# Mutations in a nanobody directed at PilL

The nanobody covers a surface of β-strands and adjoining loops on the type IV pilus assembly protein PilL of Desulfofervidus auxilii, where exposed hydrophobic side chains lie among charged and polar ones.

Target sequence: MRKRWLCLTFIGIMLFFLTHTGFTHGHYYFNGKVNAISKGYINVSGKDFYITQDCRVAIHKKVNGAFFENPASLRDIKIGDWVTVKVIGNLVTEILIERYKR

Starting nanobody: QVQLQESGGGLVQAGGSLRLSCAASGQTSSVDSYGWFRQAPGKEREFVALIFLRSGRTYYADSVQGRFTISRDNAETTVYLQMNSLKPEDTAVYYCAAFGRSPYGSGGSYDYWGQGTQVTVSS

Co-folded model of the target and the binder:
């Protein structure tokens, strides 16, 4: 009885520390499918983000097993594209369009 | 390496104003943007404001839009957060952050943080 209570207490403390260590990052990467895109907004896999005017866009291609990154613009993004976005708060500052041969 | 040191925190009454400063030093030429974040007790760290150095464009969390202003002094590599019309819910530790451009294929972006400055808004 008491040993099981102590184990739950330790597990709770460990989970608390793990969640707190995650607070040290100011940016994160999010990948998903483009469901919608409009002036200044993008929905990626159901999450809405604001697109900064400084947002860098690139196309990530795979050719003969090698990956290449080519400059692109927001106009190159199509609904259904798979993207990786760099996020600060709810702002997208970089978009990598994942495009593969075939 | 970028070092950030915040200052200007303190105790202020609701409706009051504070100006936070963030002194940046080290290899600051690699920094694309500076931001302010805050963390209240028992809450996750949240975005407050961002400034892009090249364009000068600024962005704000909805909760501070119209009340807070991020700015910088180009000559001194100092970033400011002017906080007006302060509310008790603005009480938090405020952190300055510096962000470098993420080079795809070379291992992600870097961020640098200050140690934080306490802001307490009393009613």
């Amino acid at each position: 009885m008491r040993k099981r209570w102590l184990c739950l207490t330790f597990i709770g403390i460990m989970l608390f520390f793990l969640t707190h260590t995650g607070f040290t990052h100011g940016h994160y990467y999010f990948n998903g499918k483009v469901n919608a895109i409009s002036k200044g907004y993008i929905n990626v896999s159901g999450k809405d983000f604001y697109i900064t005017q400084d947002c860098r866009v690139a196309i990530h291609k795979k050719v003969n097993g090698a990956f290449f990154e080519n400059p692109a613009s927001l106009r190159d993004i199509k609904i259904g594209d798979w993207v990786t976005v760099k996020v600060i708060g709810n702002l997208v500052t970089e978009i990598l369009i994942e495009r593969y041969k075939r | 390496q970028v070092q950030l040191q915040e200052s200007g925190g303190g105790l202020v009454q609701a409706g009051g104003s504070l100006r936070l400063s963030c002194a940046a030093s080290g290899q600051t030429s690699s920094v694309d943007s500076y931001g302010w974040f805050r963390q209240a007790p028992g809450k996750e760290r949240e975005f407050v404001a961002l400034i892009f150095l090249r364009s000068g464009r600024t962005y704000y969390a909805d909760s501070v839009q119209g009340r807070f202003t991020i700015s910088r002094d180009n000559a001194e590599t100092t970033v400011y957060l002017q906080m007006n019309s302060l509310k008790p819910e603005d009480t938090a530790v405020y952190y300055c952050a510096a962000f470098g451009r993420s080079p795809y294929g070379s291992g992600g972006s870097y961020d640098y943080w200050g140690q934080g400055t306490q802001v307490t808004v009393s009613s």

All structures are computed, and each mutation's effect is inferred from the predicted interface rather than measured. Numbering runs sequentially along each chain, without an antibody scheme. Residues belong to the binder unless assigned to the target. Each variant is compared with the template, the best design so far, initially the starting nanobody.

## Thr59, Asp101 and Trp108

This variant has threonine in place of Tyr59, aspartate in place of Arg101 and tryptophan in place of Gly108. In CDR2, Tyr59 rests on target Thr52 and Leu91 and hydrogen-bonds to the target's Gln53 backbone. In CDR3, Arg101 meets target Arg56 and Gly108 grazes target Tyr29. Predicted recognition is far poorer than in the template. No reliable complex emerges, and the three effects cannot be separated.

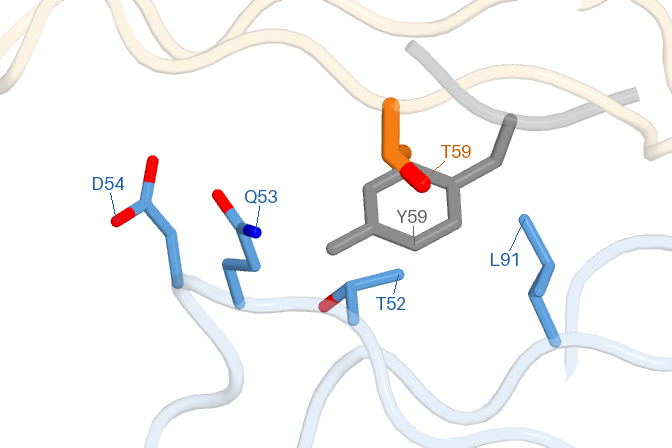
Threonine (orange) in place of Tyr59 (gray), with target Thr52, Gln53, Asp54 and Leu91 in blue. The close-ups each come from a single predicted structure, whose polar contacts are dashed; the discussion ignores those that don't recur across predictions.

## Glu59, Leu99 and Thr104

Glutamate stands in place of Tyr59, leucine in place of Phe99 and threonine in place of Tyr104. In CDR3, Phe99 contacts target Gly26 and Ile88, and Tyr104 contacts target Arg56, Glu69 and Leu96. One would expect much weaker binding than with the template. The arrangement is uncertain, but removing three interface rings plausibly costs considerable packing.

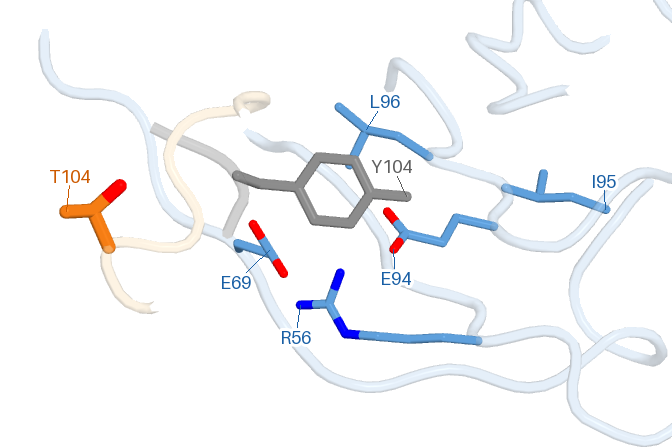
Threonine in place of Tyr104, overlaid on the template pose near target Arg56, Glu69 and Leu96.

## Ile103

The mutation puts isoleucine in place of Pro103, a CDR3 residue without lasting target contact. Modelled binding surpasses that of the template. Ile103 lies against target Ala58 and Glu94, forming a backbone hydrogen bond to the latter, while Asp32 gains a salt bridge to target Arg56. Unlike proline, isoleucine offers a backbone NH and a projecting hydrophobic side chain, both of which probably suit these strands. This variant becomes the template.

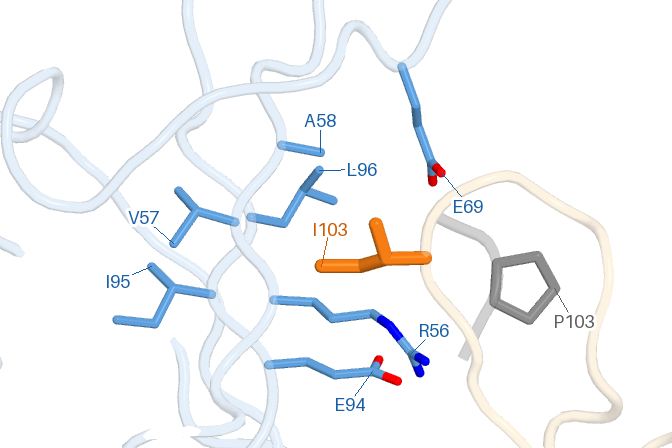
Isoleucine in place of Pro103, with the old binder overlaid on the new pose near target Ala58 and Glu94.

## Leu59

Here leucine is in place of Tyr59, which touches target Tyr50, Thr52 and Leu91 and bonds to the target's Gln53 backbone. The mutation makes predicted binding much weaker. No dependable pose results, but hydrophobicity alone appears insufficient here, perhaps because leucine lacks a broad aromatic face.

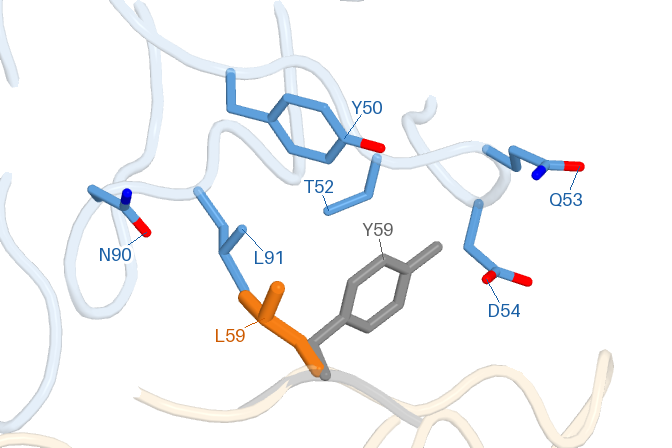
Leucine in place of Tyr59, overlaid on the template pose near target Tyr50, Thr52 and Leu91.

## Thr50 and Ser57

CDR2 receives threonine in place of Leu50 and serine in place of Arg57. Leu50 touches target Ile88, while Arg57 hydrogen-bonds to target Gln53 and pairs with target Asp54. Computed recognition is far poorer than in the template. The binder cannot be placed reliably; losing the hydrophobic contact, the salt bridge or both could be responsible.

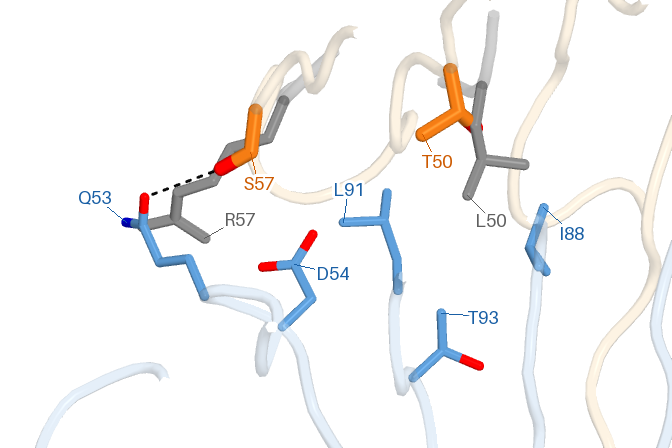
Serine in place of Arg57 and threonine in place of Leu50, with target Gln53, Asp54 and Ile88.

## Ile52 and Asp102

This variant carries isoleucine in place of Phe52 and aspartate in place of Ser102. Phe52, in CDR2, covers target Thr52, Asp54 and Thr93; Ser102, in CDR3, hydrogen-bonds to target Tyr29, Lys86 and Glu94. It is expected to bind far more weakly than the template. Ile52 retains only target Asp54, Asp102 makes no stable contact, and the Asp32 salt bridge disappears. Reduced packing and repulsion from target Glu94 may both contribute.

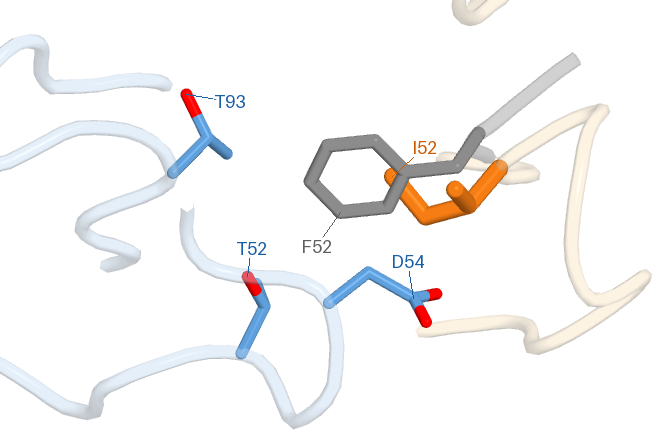
Isoleucine in place of Phe52, with target Thr52, Asp54 and Thr93.

## Trp52, Glu59 and Arg105

The mutations are tryptophan in place of Phe52, glutamate in place of Tyr59 and arginine in place of Gly105. Both original rings touch target Thr52, and Gly105 in CDR3 brushes target Glu69. Predicted binding trails far behind the template's. No trustworthy pose is available, though a charge beside target Leu91 is a plausible liability.

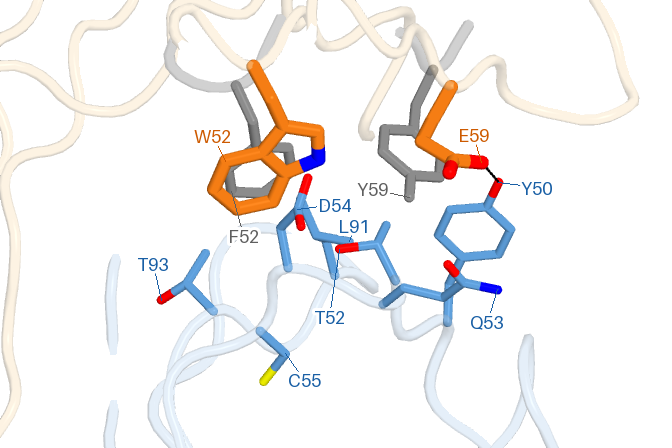
Glutamate in place of Tyr59 and tryptophan in place of Phe52, with target Tyr50, Thr52, Asp54 and Leu91.

## Glu52, Ser103 and Ala106

Glutamate is in place of Phe52, serine in place of Ile103 and alanine in place of Ser106. Phe52 adjoins target Asp54, Ile103 touches target Ala58 and Glu94, and Ser106 in CDR3 has no regular partner. Together they make modelled binding much weaker. The geometry is unresolved, but lost packing and an acid near target Asp54 are likely penalties.

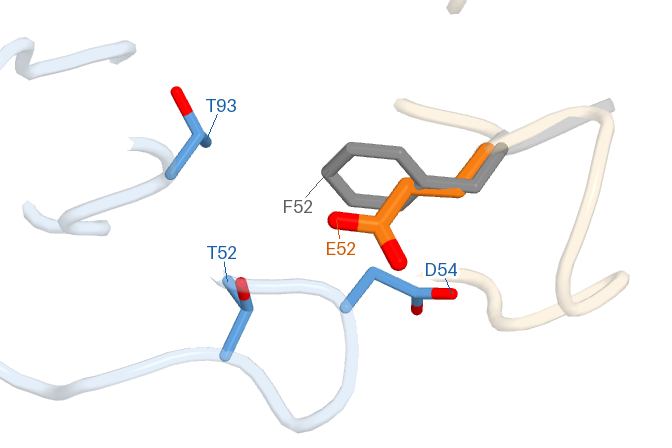
Glutamate in place of Phe52, overlaid on the template pose near target Thr52, Asp54 and Thr93.

## Trp59 and Ala106

This variant has tryptophan in place of Tyr59, which covers target Tyr50, Thr52 and Leu91, and alanine in place of the unengaged Ser106. Predicted recognition improves over the template. Trp59 preserves that packing and hydrogen-bonds to target Asn90 instead of target Gln53, while Ala106 remains unengaged. The larger ring is the likelier cause, although neither mutation is tested alone. Both are carried forward.

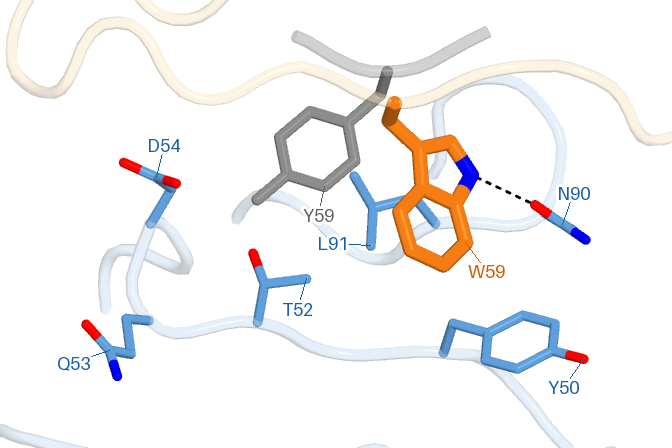
Tryptophan in place of Tyr59, with target Tyr50, Thr52, Asn90 and Leu91.

## Gly32, Tyr99 and Asp102

Glycine stands in place of Asp32, tyrosine in place of Phe99 and aspartate in place of Ser102. Asp32, in CDR1, pairs with target Arg56; Phe99 meets target Gly26 and Ile88; Ser102 bonds to target Tyr29, Lys86 and Glu94. One would expect far weaker binding than with the template. Without a credible complex, disruption of these polar contacts is only a possible explanation.

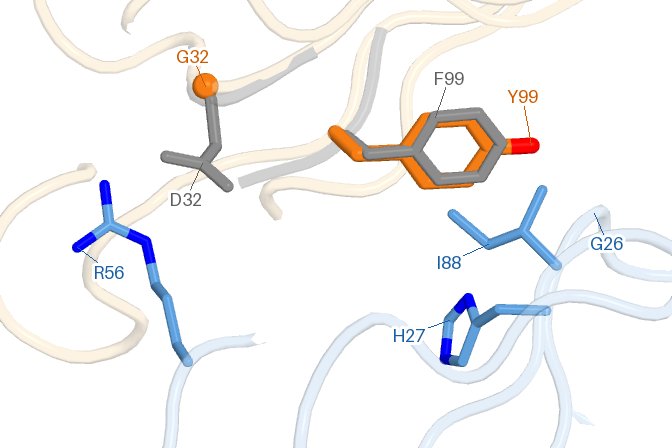
Tyrosine in place of Phe99 and glycine in place of Asp32, overlaid on the template pose near target Gly26, Arg56 and Ile88.

## Leu99 and Pro101

CDR3 receives leucine in place of Phe99, which contacts target Gly26 and Ile88, and proline in place of Arg101, beside target Arg56. Computed binding falls far short of the template's. No pose is well defined; leucine may fill the site poorly, or proline may distort the loop.

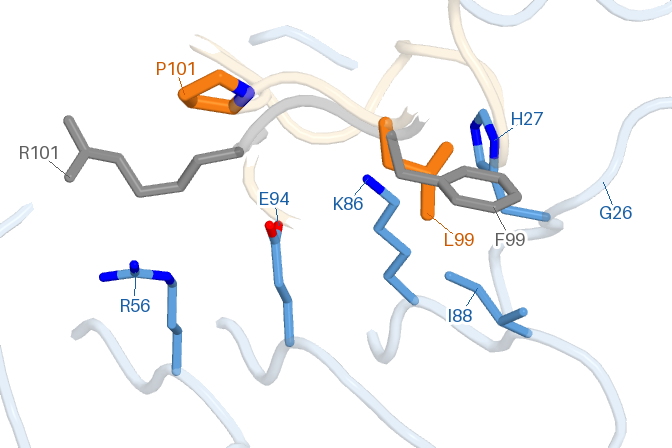
Leucine in place of Phe99 and proline in place of Arg101, overlaid on the template pose near target Gly26, Arg56 and Ile88.

## Leu99, Ala102 and Phe103

Leucine in place of Phe99 now accompanies alanine in place of Ser102 and phenylalanine in place of Ile103. Ser102 and Ile103 both make backbone hydrogen bonds to target Glu94. The combination makes predicted binding much weaker. The binder shifts, Leu99 keeps target Ile88 but loses target Gly26, and residues 102 and 103 disengage. This suggests that CDR3 helps fix the binder's orientation.

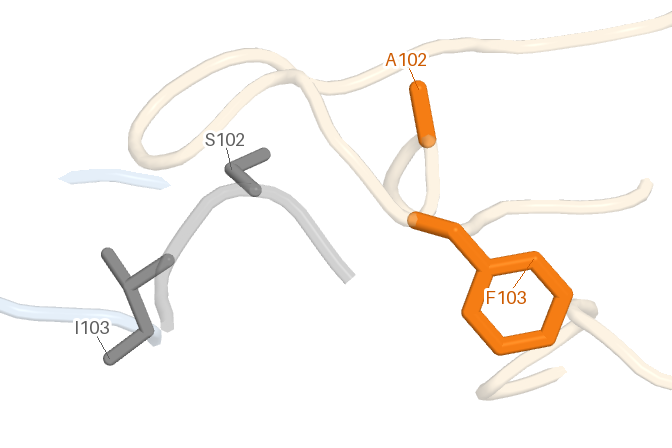
Phenylalanine in place of Ile103 and alanine in place of Ser102, with the old binder overlaid on the new pose and no target residue near enough to draw.

## Thr32, Gln57 and Phe111

This variant carries threonine in place of Asp32, glutamine in place of Arg57 and phenylalanine in place of Asp111. Asp32 and Arg57 form salt bridges to target Arg56 and Asp54, respectively; Asp111 in CDR3 bonds to target Gly26 and His27. Modelled recognition is far poorer than in the template. No convincing complex forms, possibly because three charged anchors vanish together.

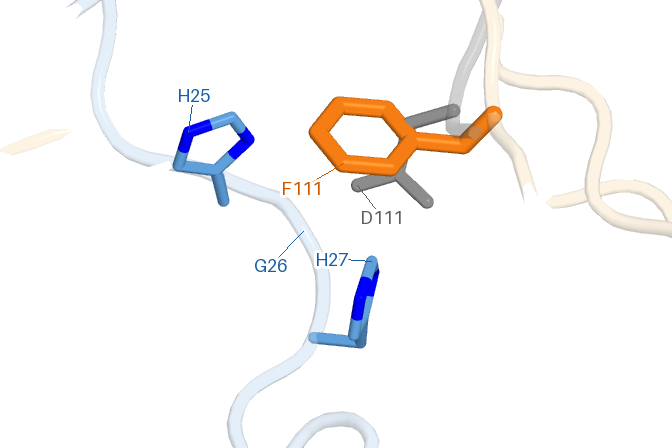
Phenylalanine in place of Asp111, overlaid on the template pose near target His25, Gly26 and His27.

## Ser32, Leu105 and Gly109

Serine is in place of Asp32, leucine in place of Gly105 and glycine in place of Ser109. Asp32 pairs with target Arg56, Gly105 skims target Glu69, and Ser109 in CDR3 lightly touches target His27 and Tyr29. The variant is expected to bind much more weakly than the template. The binder moves, Ser32 and Leu105 lack stable partners, and Gly109 stays marginal. Losing the salt bridge is one plausible cause.

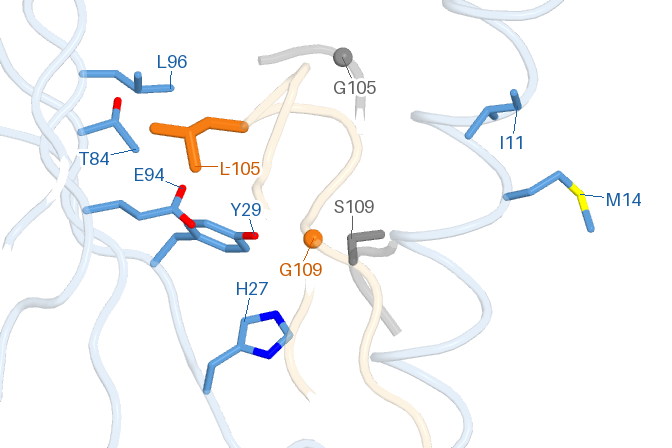
Glycine in place of Ser109 and leucine in place of Gly105, with target His27, Tyr29, Glu94 and Leu96.

## Gly101, Trp104 and Lys105

CDR3 receives glycine in place of Arg101, tryptophan in place of Tyr104 and lysine in place of Gly105. Arg101 abuts the like-charged target Arg56; Tyr104 rests on target Arg56, Val57, Ala58 and Pro71; Gly105 grazes target Glu69. Predicted binding surpasses that of the template.

The Gly101 backbone hydrogen-bonds to target Arg56, and Trp104 spans target Arg56, Val57, Ala58, Glu69, Glu94 and Leu96. Lys105 has no lasting contact. Ile103 gains target Tyr29 and Thr84, while the Ser102 side chain switches from target Tyr29 and Lys86 to target Glu94. Relieved repulsion and broader packing may both help, but neither is isolated. All three mutations enter the template.

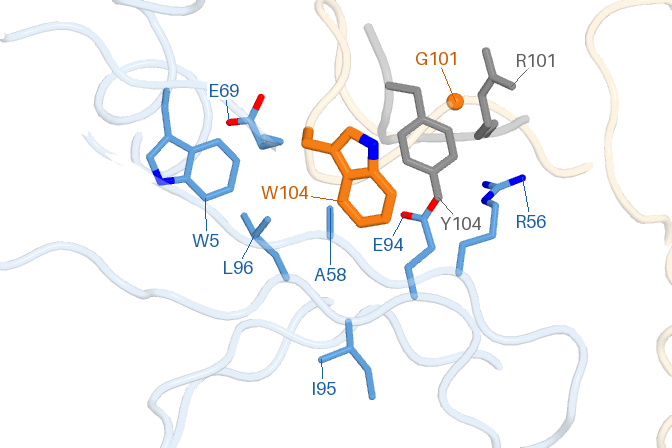
Tryptophan in place of Tyr104 and glycine in place of Arg101, with the old binder overlaid on the new pose near target Arg56, Glu69 and Leu96.

## Phe103

The mutation puts phenylalanine in place of Ile103, which contacts target Tyr29, Thr84, Val85, Lys86, Glu94 and Leu96. It makes computed binding weaker. Phe103 keeps the backbone hydrogen bond and most packing but loses target Val85, and Ser102 loses its side-chain bond to target Glu94. A branched side chain probably fits here better than a flat ring.

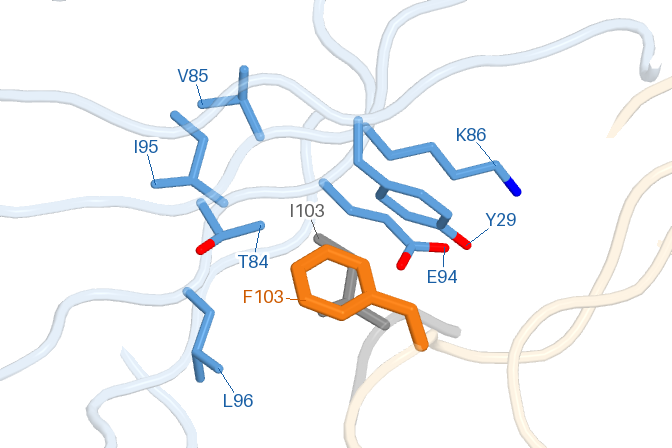
Phenylalanine in place of Ile103, with target Tyr29, Thr84, Val85, Lys86 and Glu94.

## Trp59, Gly101, Ile103, Trp104, Lys105 and Ala106 together

The best design carries these six mutations. Its interface is modelled with confidence, and its predicted binding is far better than the starting nanobody's.

Final sequence: QVQLQESGGGLVQAGGSLRLSCAASGQTSSVDSYGWFRQAPGKEREFVALIFLRSGRTWYADSVQGRFTISRDNAETTVYLQMNSLKPEDTAVYYCAAFGGSIWKAGGSYDYWGQGTQVTVSS

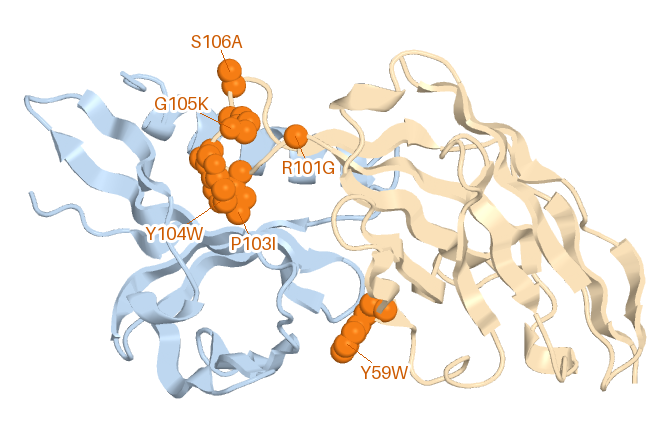
The final complex, with the target pale blue, the binder pale orange and the mutated side chains as orange spheres.

The predictions favor a large aromatic residue at binder position 59, against target Tyr50, Thr52 and Leu91, and isoleucine at 103, with its backbone bonded to target Glu94. As part of a combination, they also favor tryptophan at 104 and glycine at 101 beside target Arg56. Lys105 and Ala106 have no evident interface role.

The favored designs retain Leu50 and Phe99 on target Ile88, Phe52 on target Thr93, salt bridges from Asp32 and Arg57, and hydrogen bonds from Ser102 and Asp111. Support for each is less direct, because these positions change only alongside others. The clearest choices to avoid are leucine at 59 and proline or phenylalanine at 103. More tentatively, the predictions disfavor shrinking the interface aromatics, removing the salt bridges, and placing acids at 52, 59 or 102.